Side-chain changes in a minibinder against a Cyclobacteriaceae lipocalin-like protein

The surface this binder covers is a patchwork of loops, short helical stretches and strand residues, where hydrophobic side chains lie among charged and polar ones. It belongs to a lipocalin-like domain-containing protein from Cyclobacteriaceae, and the binder is a helical minibinder of 71 residues. However plausible they look, the structures and binding effects here are all computed, and none is measured.

Target sequence: MQKIFWKLSLLAIVMLGFQSCGGDKPAPDPPKTPEQIATEALTGTGTLSWSISNGGSVTRDGRDVTDLYSTFELILNSGSSKTFTARNSNDLFDASGNWSFAGTNFDKIQLTGTKPAAGREISFTQTGTNLRLTLTIPAPGARQEGTLAIAGNYTFNLIKK

Starting binder: SSRAELRARLAELQRQLVEYQAREKRLKGEIEPYKDQPGSPEYIRLNDELFYAVIRIQRLKRQIKEIRAAL

Predicted complex (target, then binder):
């Protein structure tokens, strides 16, 4: 009984394979939108981690400050919501929150939160394993002198983990 | 890490915090004469040194808080 059942199972596999050869071509998938392309650049299939390890860098006002960010990590997610996690940012970024595209060209993001980078337009360029982020932290007004030193034009060159 | 290793690390971080806080205070005084010359080499150098000191203080405070929570 098992030998006959096994032979019938092999015949069913052949019949299924034969049916697959006779169908029409499936319709091509529609082209990806600029938003889909940009989202996949930042998050891959849903989540990507971006870090300094393996050749990343940070500059502030054109000066190399990579040693202060050597353990920095930015995790970007695109599942049911666009979320981020940031680690070891020296309080430049919130530890977590939401990200969204800024403007209409899908080349800038904004982050939620209360830290200096929150609500700032962050320009990005993604190529190969690299993600470049640029943002400006404005100097505080005259009445907010306690955080003046964190202001500046930052460039993060991050590597896909 | 053992509790003794955490206490030793805490003491070292606290010493560094005092050193960097004193450095920040000194640099704020040294930069004052150049506050109207933000393009000058002196201002640029002192502002960079102040940036490093402020970031080091922030990192030290966070590390101290984490070690205290683990003890």
């Amino acid at each position: 009984m098992q030998k006959i059942f096994w032979k019938l199972s092999l015949l069913a596999i052949v019949m299924l394979g034969f049916q697959s050869c006779g169908g029409d071509k499936p319709a091509p998938d529609p082209p990806k939108t600029p938003e889909q392309i940009a989202t996949e650049a930042l998050t891959g299939t849903g989540t990507l981690s971006w870090s300094i390890s393996n050749g990343g860098s940070v500059t502030r006002d054109g000066r190399d400050v990579t040693d202060l960010y050597s353990t920095f990590e930015l995790i970007l997610n695109s599942g049911s919501s666009k979320t981020f996690t940031a680690r070891n940012s020296n309080d430049l970024f919130d530890a977590s929150g939401n990200w969204s595209f800024a403007g209409t060209n899908f080349d800038k993001i904004q982050l939620t939160g209360t830290k200096p980078a929150a609500g700032r337009e962050i320009s990005f360029t993604q190529t190969g394993t690299n993600l470049r982020l640029t943002l400006t932290i404005p100097a505080p007004g005259a009445r907010q002198e306690g955080t003046l030193a964190i202001a500046g034009n930052y460039t993060f060159n991050l590597i896909k983990k | 890490s053992s509790r003794a290793e955490l206490r030793a690390r805490l003491a070292e971080l606290q010493r560094q915090l005092v050193e960097y806080q004193a450095r920040e205070k000194r640099l704020k005084g040294e930069i004052e004469p150049y506050k109207d010359q933000p393009g000058s080499p002196e201002y640029i150098r002192l502002n960079d040194e102040l940036f490093y000191a402020v970031i080091r203080i922030q990192r030290l405070k966070r590390q101290i808080k984490e070690i205290r929570a683990a003890l």

Each candidate is made from the template, meaning the best design so far, and is compared with it.

Y52R with R59Q, against the starting template, is predicted to bind far more strongly. Both positions lie on the binder's second helix. Arg52 keeps the tyrosine's hydrogen bond to the backbone of target Asp64 and its contact with Leu68, gives up Val65, and turns a hydrogen bond with Asp67 into a salt bridge. Where binder Arg59 simply rests against target Asn90, Gln59 adds hydrogen bonds to that residue and to the Leu68 backbone. Binder Asp48 loses its salt bridge to target Arg60. Better polar pairing probably outweighs that loss, though the credit cannot be divided between the changes. Both enter the template.

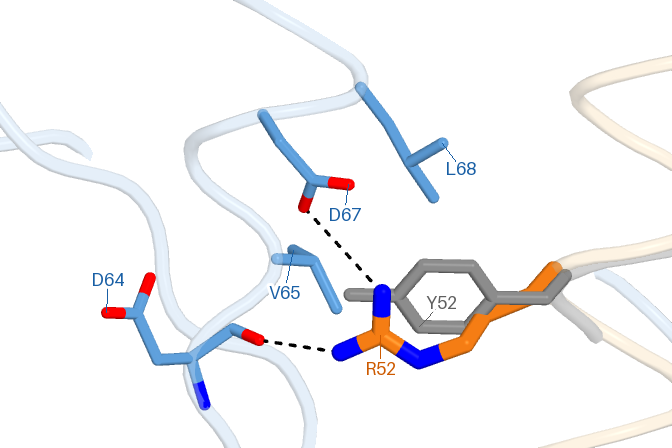
Y52R beside target Asp64, Val65, Asp67 and Leu68, with the old side chain in gray, the new one in orange and the target residues in blue. The close-ups each come from a single predicted structure, whose polar contacts are dashed; a bond that most other predictions lack is treated as absent in the text.

F51I with R52M has a very unfavorable computed effect on binding. In the template, Phe51 of the second helix nestles among target Arg60, Val65, Leu68, Ile150 and Tyr154. The variant cannot be placed reliably on the target, so there are no new contacts to read. It removes an aromatic ring and a charge together, and either loss could contribute. The template stays.

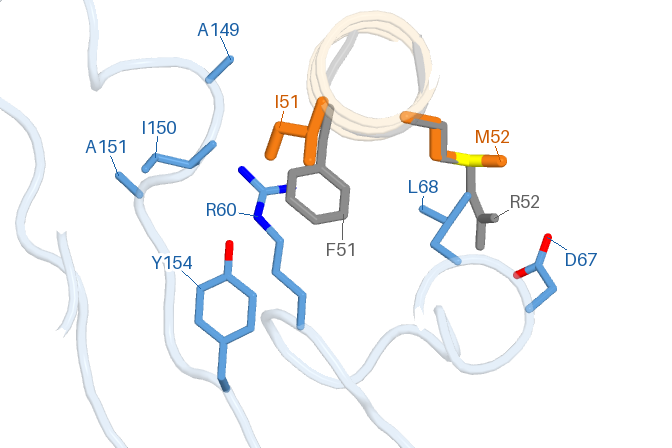
F51I and R52M, laid onto the template's pose, near target Arg60, Asp67, Leu68, Ile150 and Tyr154.

Comparing Q58I with the template, the advantage in predicted binding goes to the variant. Gln58, further along the second helix, only grazes target Asn90, whereas isoleucine settles against both Asn90 and Asp91. Even polar loop residues have carbon atoms to lean on, and a branched hydrocarbon seems to fit them better. Ile58 is carried forward.

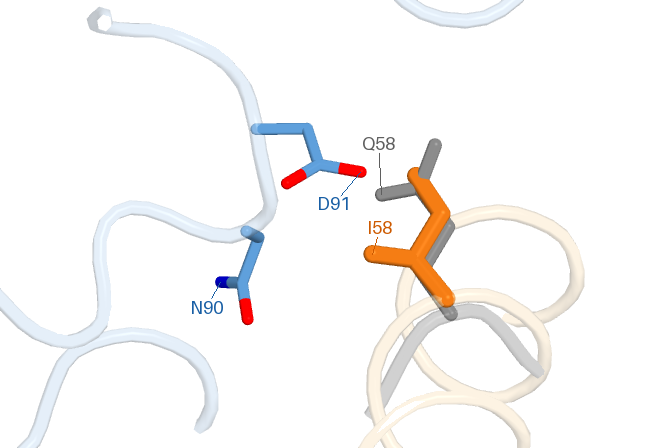
Q58I next to target Asn90 and Asp91.

With D48G and R52E, the modelled grip is about as tight as before. Glycine forfeits the salt bridge from binder Asp48 to target Arg63, and binder Ile44 also slips off that arginine. Glu52 still touches target Leu68, but loses the Asp64 hydrogen bond and brings a negative charge close to Asp67. Binder Arg56 picks up contact with Leu68, which may compensate a little. I infer that neither salt bridge is essential. The changes are not adopted.

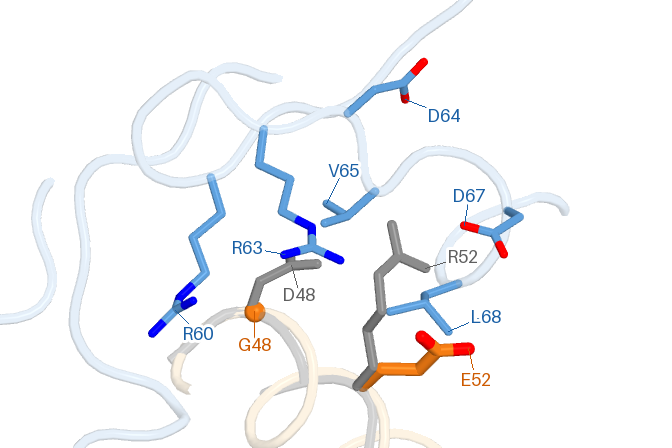
R52E and D48G with target Arg60, Arg63, Asp64, Asp67 and Leu68.

E32V with F51R is predicted to be far weaker than the template. Position 32, on the binder's first helix, has no lasting contact with the target in either form. Arg51 leaves target Val65, Leu68, Ile150 and Tyr154. It finds Ala149, a salt bridge with Asp61 and a hydrogen bond to the Ala151 backbone, but lies close to the like charge of Arg60. The binder shifts, its Ile44 loses contact, and its Asn47 and Arg52 lose hydrogen bonds. A charge in place of the ring is the likelier cause, although it is not tested alone.

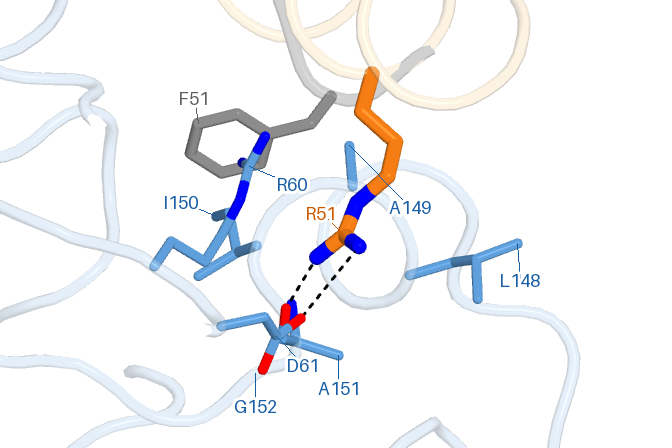
F51R among target Arg60, Asp61, Ala149, Ile150 and Ala151.

For E32W with F51W, the predicted effect on binding is strongly unfavorable. Binder position 32 again stays clear of the target. Trp51 keeps most of the phenylalanine's neighbors, exchanging target Ile150 for Ala149, whose backbone accepts a hydrogen bond. Around it, however, binder Ile44 loses its packing and Asp48 its salt bridge with target Arg63, and binder Asn47 lets go of target Arg60. The double ring may be too bulky to let the neighboring helical turns seat properly.

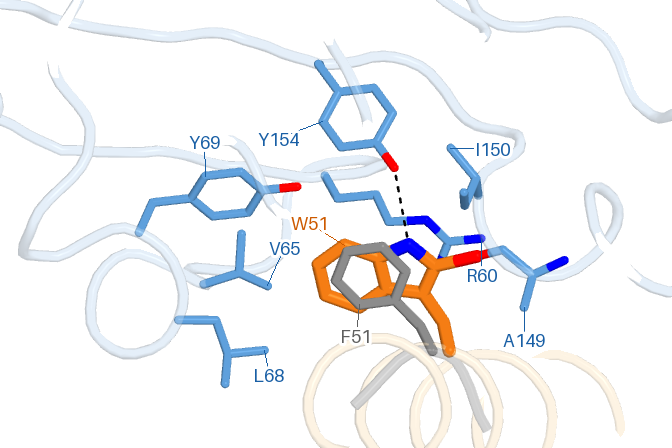
F51W with target Arg60, Val65, Leu68, Ala149, Ile150 and Tyr154.

Between E32Y with I55E and the template, modelled binding favors the template by a wide margin. Tyr32 makes no persistent contact. Ile55, a turn beyond binder Phe51, lies against target Leu68 and Asn90, while Glu55 keeps Leu68 and forms hydrogen bonds to target Tyr69 and Asn90. My reading is that these do not repay the cost of stripping water from a carboxylate beside a leucine, though the paired change prevents a firm assignment.

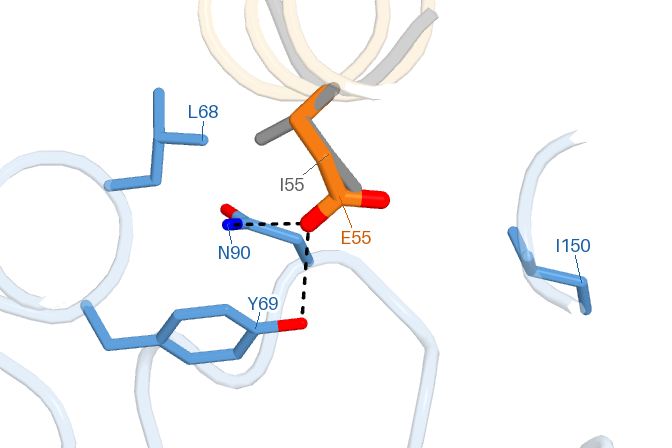
I55E beside target Leu68, Tyr69, Asn90 and Ile150.

The D48N variant is expected to hold the target no more or less tightly than before. Asparagine has nearly the shape of aspartate and still lies along target Arg63, but cannot form the salt bridge. That charge pair therefore appears to add little, as is common where water competes for both partners. The template keeps Asp48.

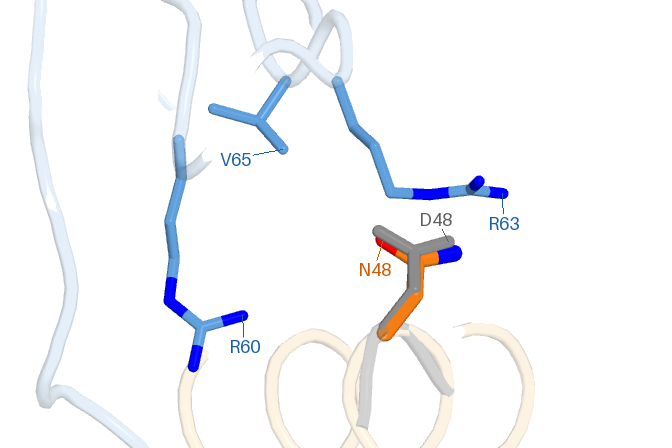
D48N near target Arg60, Arg63 and Val65.

N47D and the template are roughly equivalent in predicted binding. On the second helix, Asn47 forms a hydrogen bond with target Arg60. Aspartate makes this a salt bridge but also approaches the negative charge of target Asp61, so attraction and repulsion may cancel. Asn47 stays.

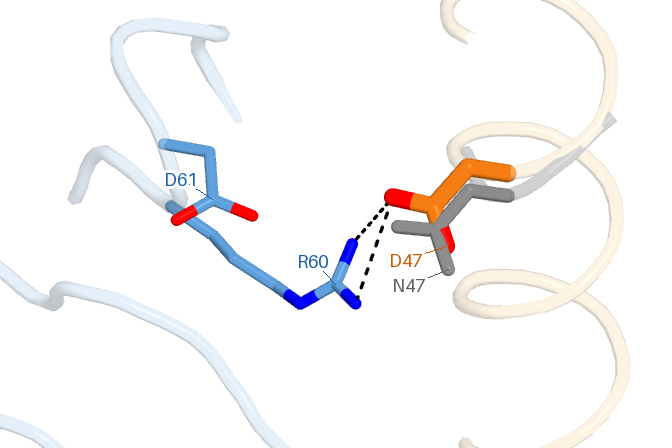
N47D facing target Arg60 and Asp61.

The computed effect of F51H on binding is essentially nil. Histidine stays against target Arg60 and Tyr154 and gains a hydrogen bond to the Ala149 backbone, while giving up Val65, Leu68 and Ile150. A flat ring close to phenylalanine in size seems sufficient, with the new bond perhaps offsetting the lost hydrophobic contact. The template retains Phe51.

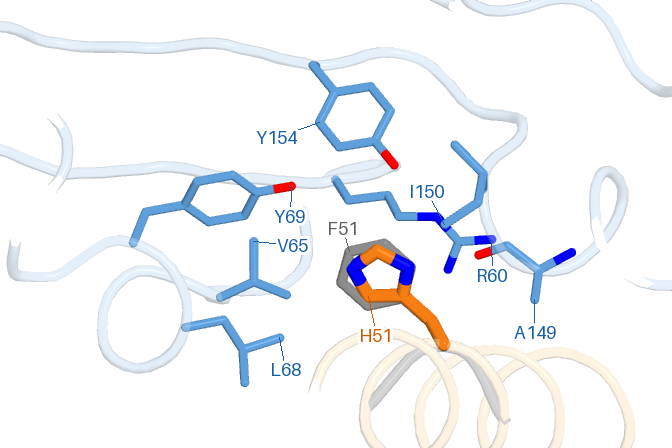
F51H among target Arg60, Val65, Leu68, Ala149, Ile150 and Tyr154.

When I55M with I58A is set against the template, the template has the advantage in predicted binding. Met55 keeps target Leu68 and Asn90 and even reaches Ile150, whereas Ala58 touches Asn90 but falls short of Asp91. Trimming position 58 plausibly undoes its earlier gain, and a flexible methionine may cost more to hold still. This pair does not separate the two effects.

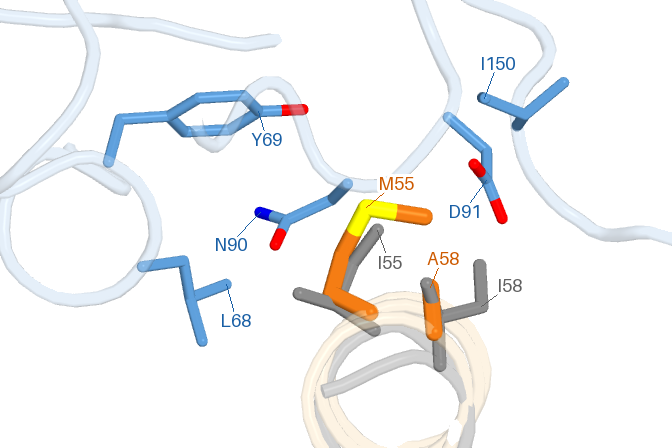
I55M and I58A with target Leu68, Asn90, Asp91 and Ile150.

The N47W variant's modelled grip is looser than before. Tryptophan gives up the hydrogen bond to target Arg60 and leans on target Leu148 instead. Since asparagine and aspartate both engage Arg60 and fare alike, a small polar partner for that arginine seems more useful than a large hydrophobic group.

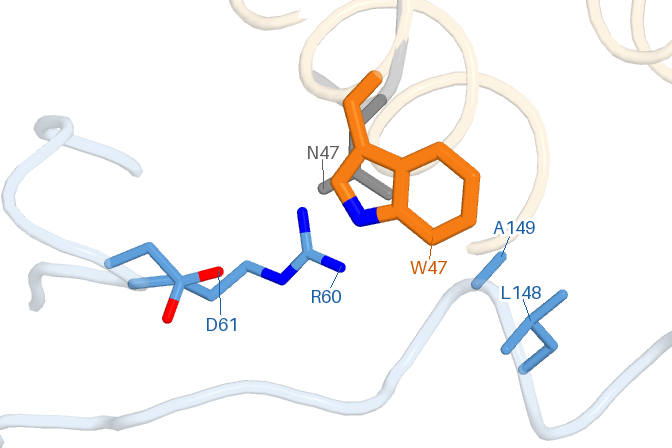
N47W near target Arg60, Asp61, Leu148 and Ala149.

I55V comes out about level with the template in computed binding. Valine is a carbon shorter but likewise nonpolar and branched next to the backbone, and it preserves the contacts with target Leu68 and Asn90. The extra carbon appears dispensable, but with nothing gained, Ile55 remains.

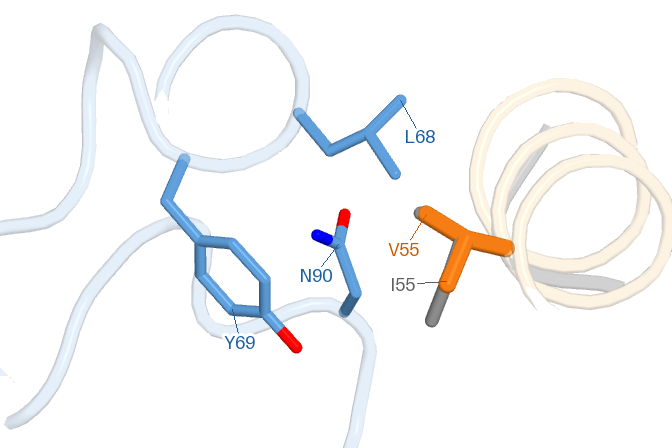
I55V beside target Leu68, Tyr69 and Asn90.

E32Q with D48N has no appreciable effect on predicted binding. Neither glutamate nor glutamine at binder position 32 settles on the target, and Asn48 again touches target Arg63 without a salt bridge. Because D48N alone is also neutral, E32Q seems to make no difference. Neither is kept.

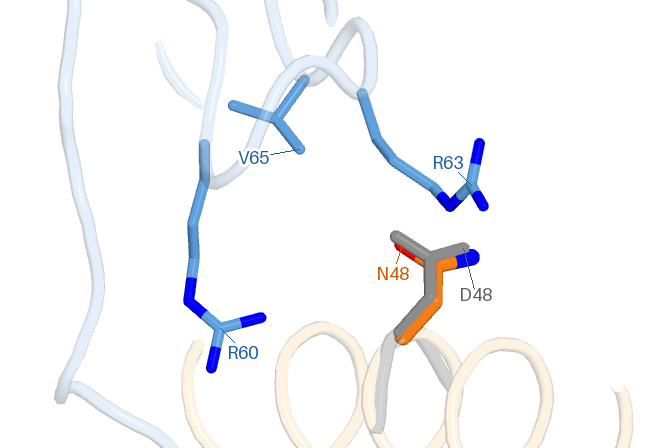
D48N, from the candidate that also carries E32Q, with target Arg60, Arg63 and Val65.

For F51Q against the template, the predicted advantage lies heavily with the template. Glutamine forms a hydrogen bond with target Arg60 and touches Ala149, but abandons Val65, Leu68, Ile150 and Tyr154. Binder Asn47 also loses its own bond to Arg60. As a single change, this ties a large loss directly to position 51. Histidine is polar too and is tolerated, so the missing ring is a better explanation than polarity alone.

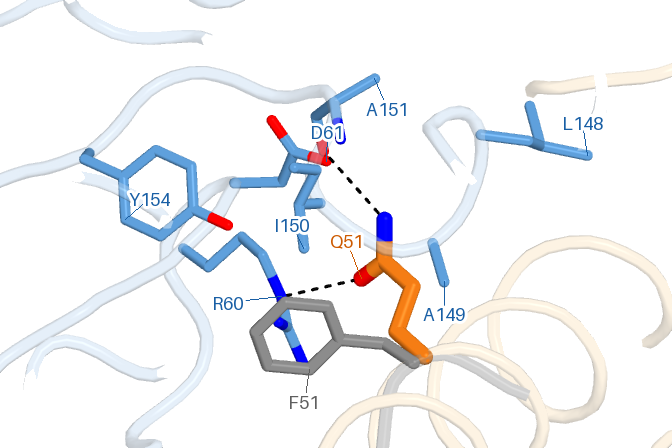
F51Q among target Arg60, Ala149, Ile150 and Tyr154.

With F51I and I55V, the binder's predicted hold is looser. Val55 maintains the contacts with target Leu68 and Asn90. Ile51 touches target Arg60, Ala149 and Ile150 but misses Val65, Leu68 and Tyr154, and the hydrogen bond from binder Asn47 disappears. Since I55V alone is neutral, F51I is probably responsible, which suggests that a branched hydrocarbon cannot fully stand in for a ring.

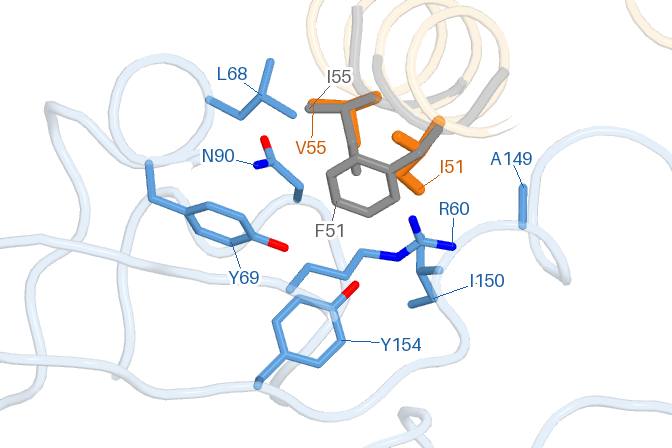
F51I and I55V with target Arg60, Leu68, Asn90, Ala149, Ile150 and Tyr154.

L50M with Q59E is computed to bind more weakly than the template. Leu50, on the second helix, only brushes target Ala149, and methionine makes no sustained contact. Glu59 disengages, losing the glutamine's hydrogen bonds to target Asn90 and the Leu68 backbone. An amide can donate hydrogen bonds and a carboxylate cannot, so I suspect Q59E, although L50M is not excluded. The template is unchanged.

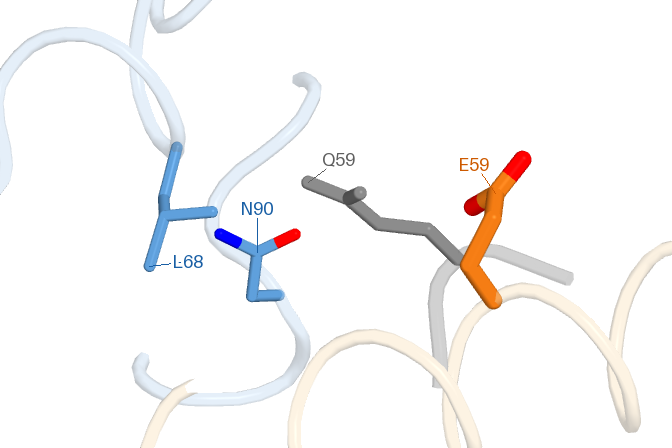
Q59E next to target Leu68 and Asn90.

The best design overall is the third candidate, carrying Y52R, Q58I and R59Q. It is predicted to bind far better than the start, and its interface is modelled with confidence.

Final binder: SSRAELRARLAELQRQLVEYQAREKRLKGEIEPYKDQPGSPEYIRLNDELFRAVIRIIQLKRQIKEIRAAL

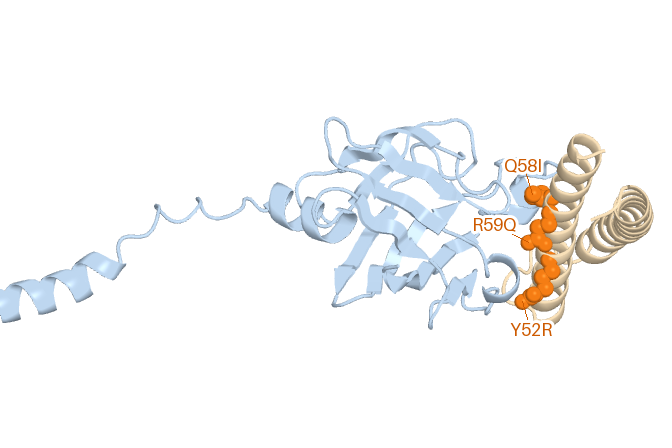
The whole final complex, with the target in pale blue, the binder in pale orange and the side chains from Y52R, Q58I and R59Q as orange spheres.

The predictions favor a binder that presents one helical face to this target, centered on position 51. That position wants a single flat ring, phenylalanine or histidine, against target Arg60 and Tyr154. Binder position 55 suits a branched nonpolar residue, isoleucine or valine, on target Leu68 and Asn90. Further along the binder, isoleucine is favored at 58 to cover target Asn90 and Asp91, and glutamine at 59 to bond with Asn90 and the Leu68 backbone. Binder position 47 does best with a small polar partner for target Arg60.

The surrounding charges look more negotiable. The best design pairs binder Lys28, Asp48, Arg52 and Arg62 with target Glu145, Arg63, Asp67 and Asp91 respectively. The bridges from 48 and 52 can go with little predicted cost, and those from 28 and 62 are untested. The predictions argue against glutamine at 51 and tryptophan at 47. On the less direct evidence of paired changes, they also disfavor arginine, tryptophan or isoleucine at 51, glutamate at 55 or 59, and methionine at 55 combined with alanine at 58. An added hydrogen bond or salt bridge is no guarantee of better modelled binding, especially when it costs the close fit at the center of the helix.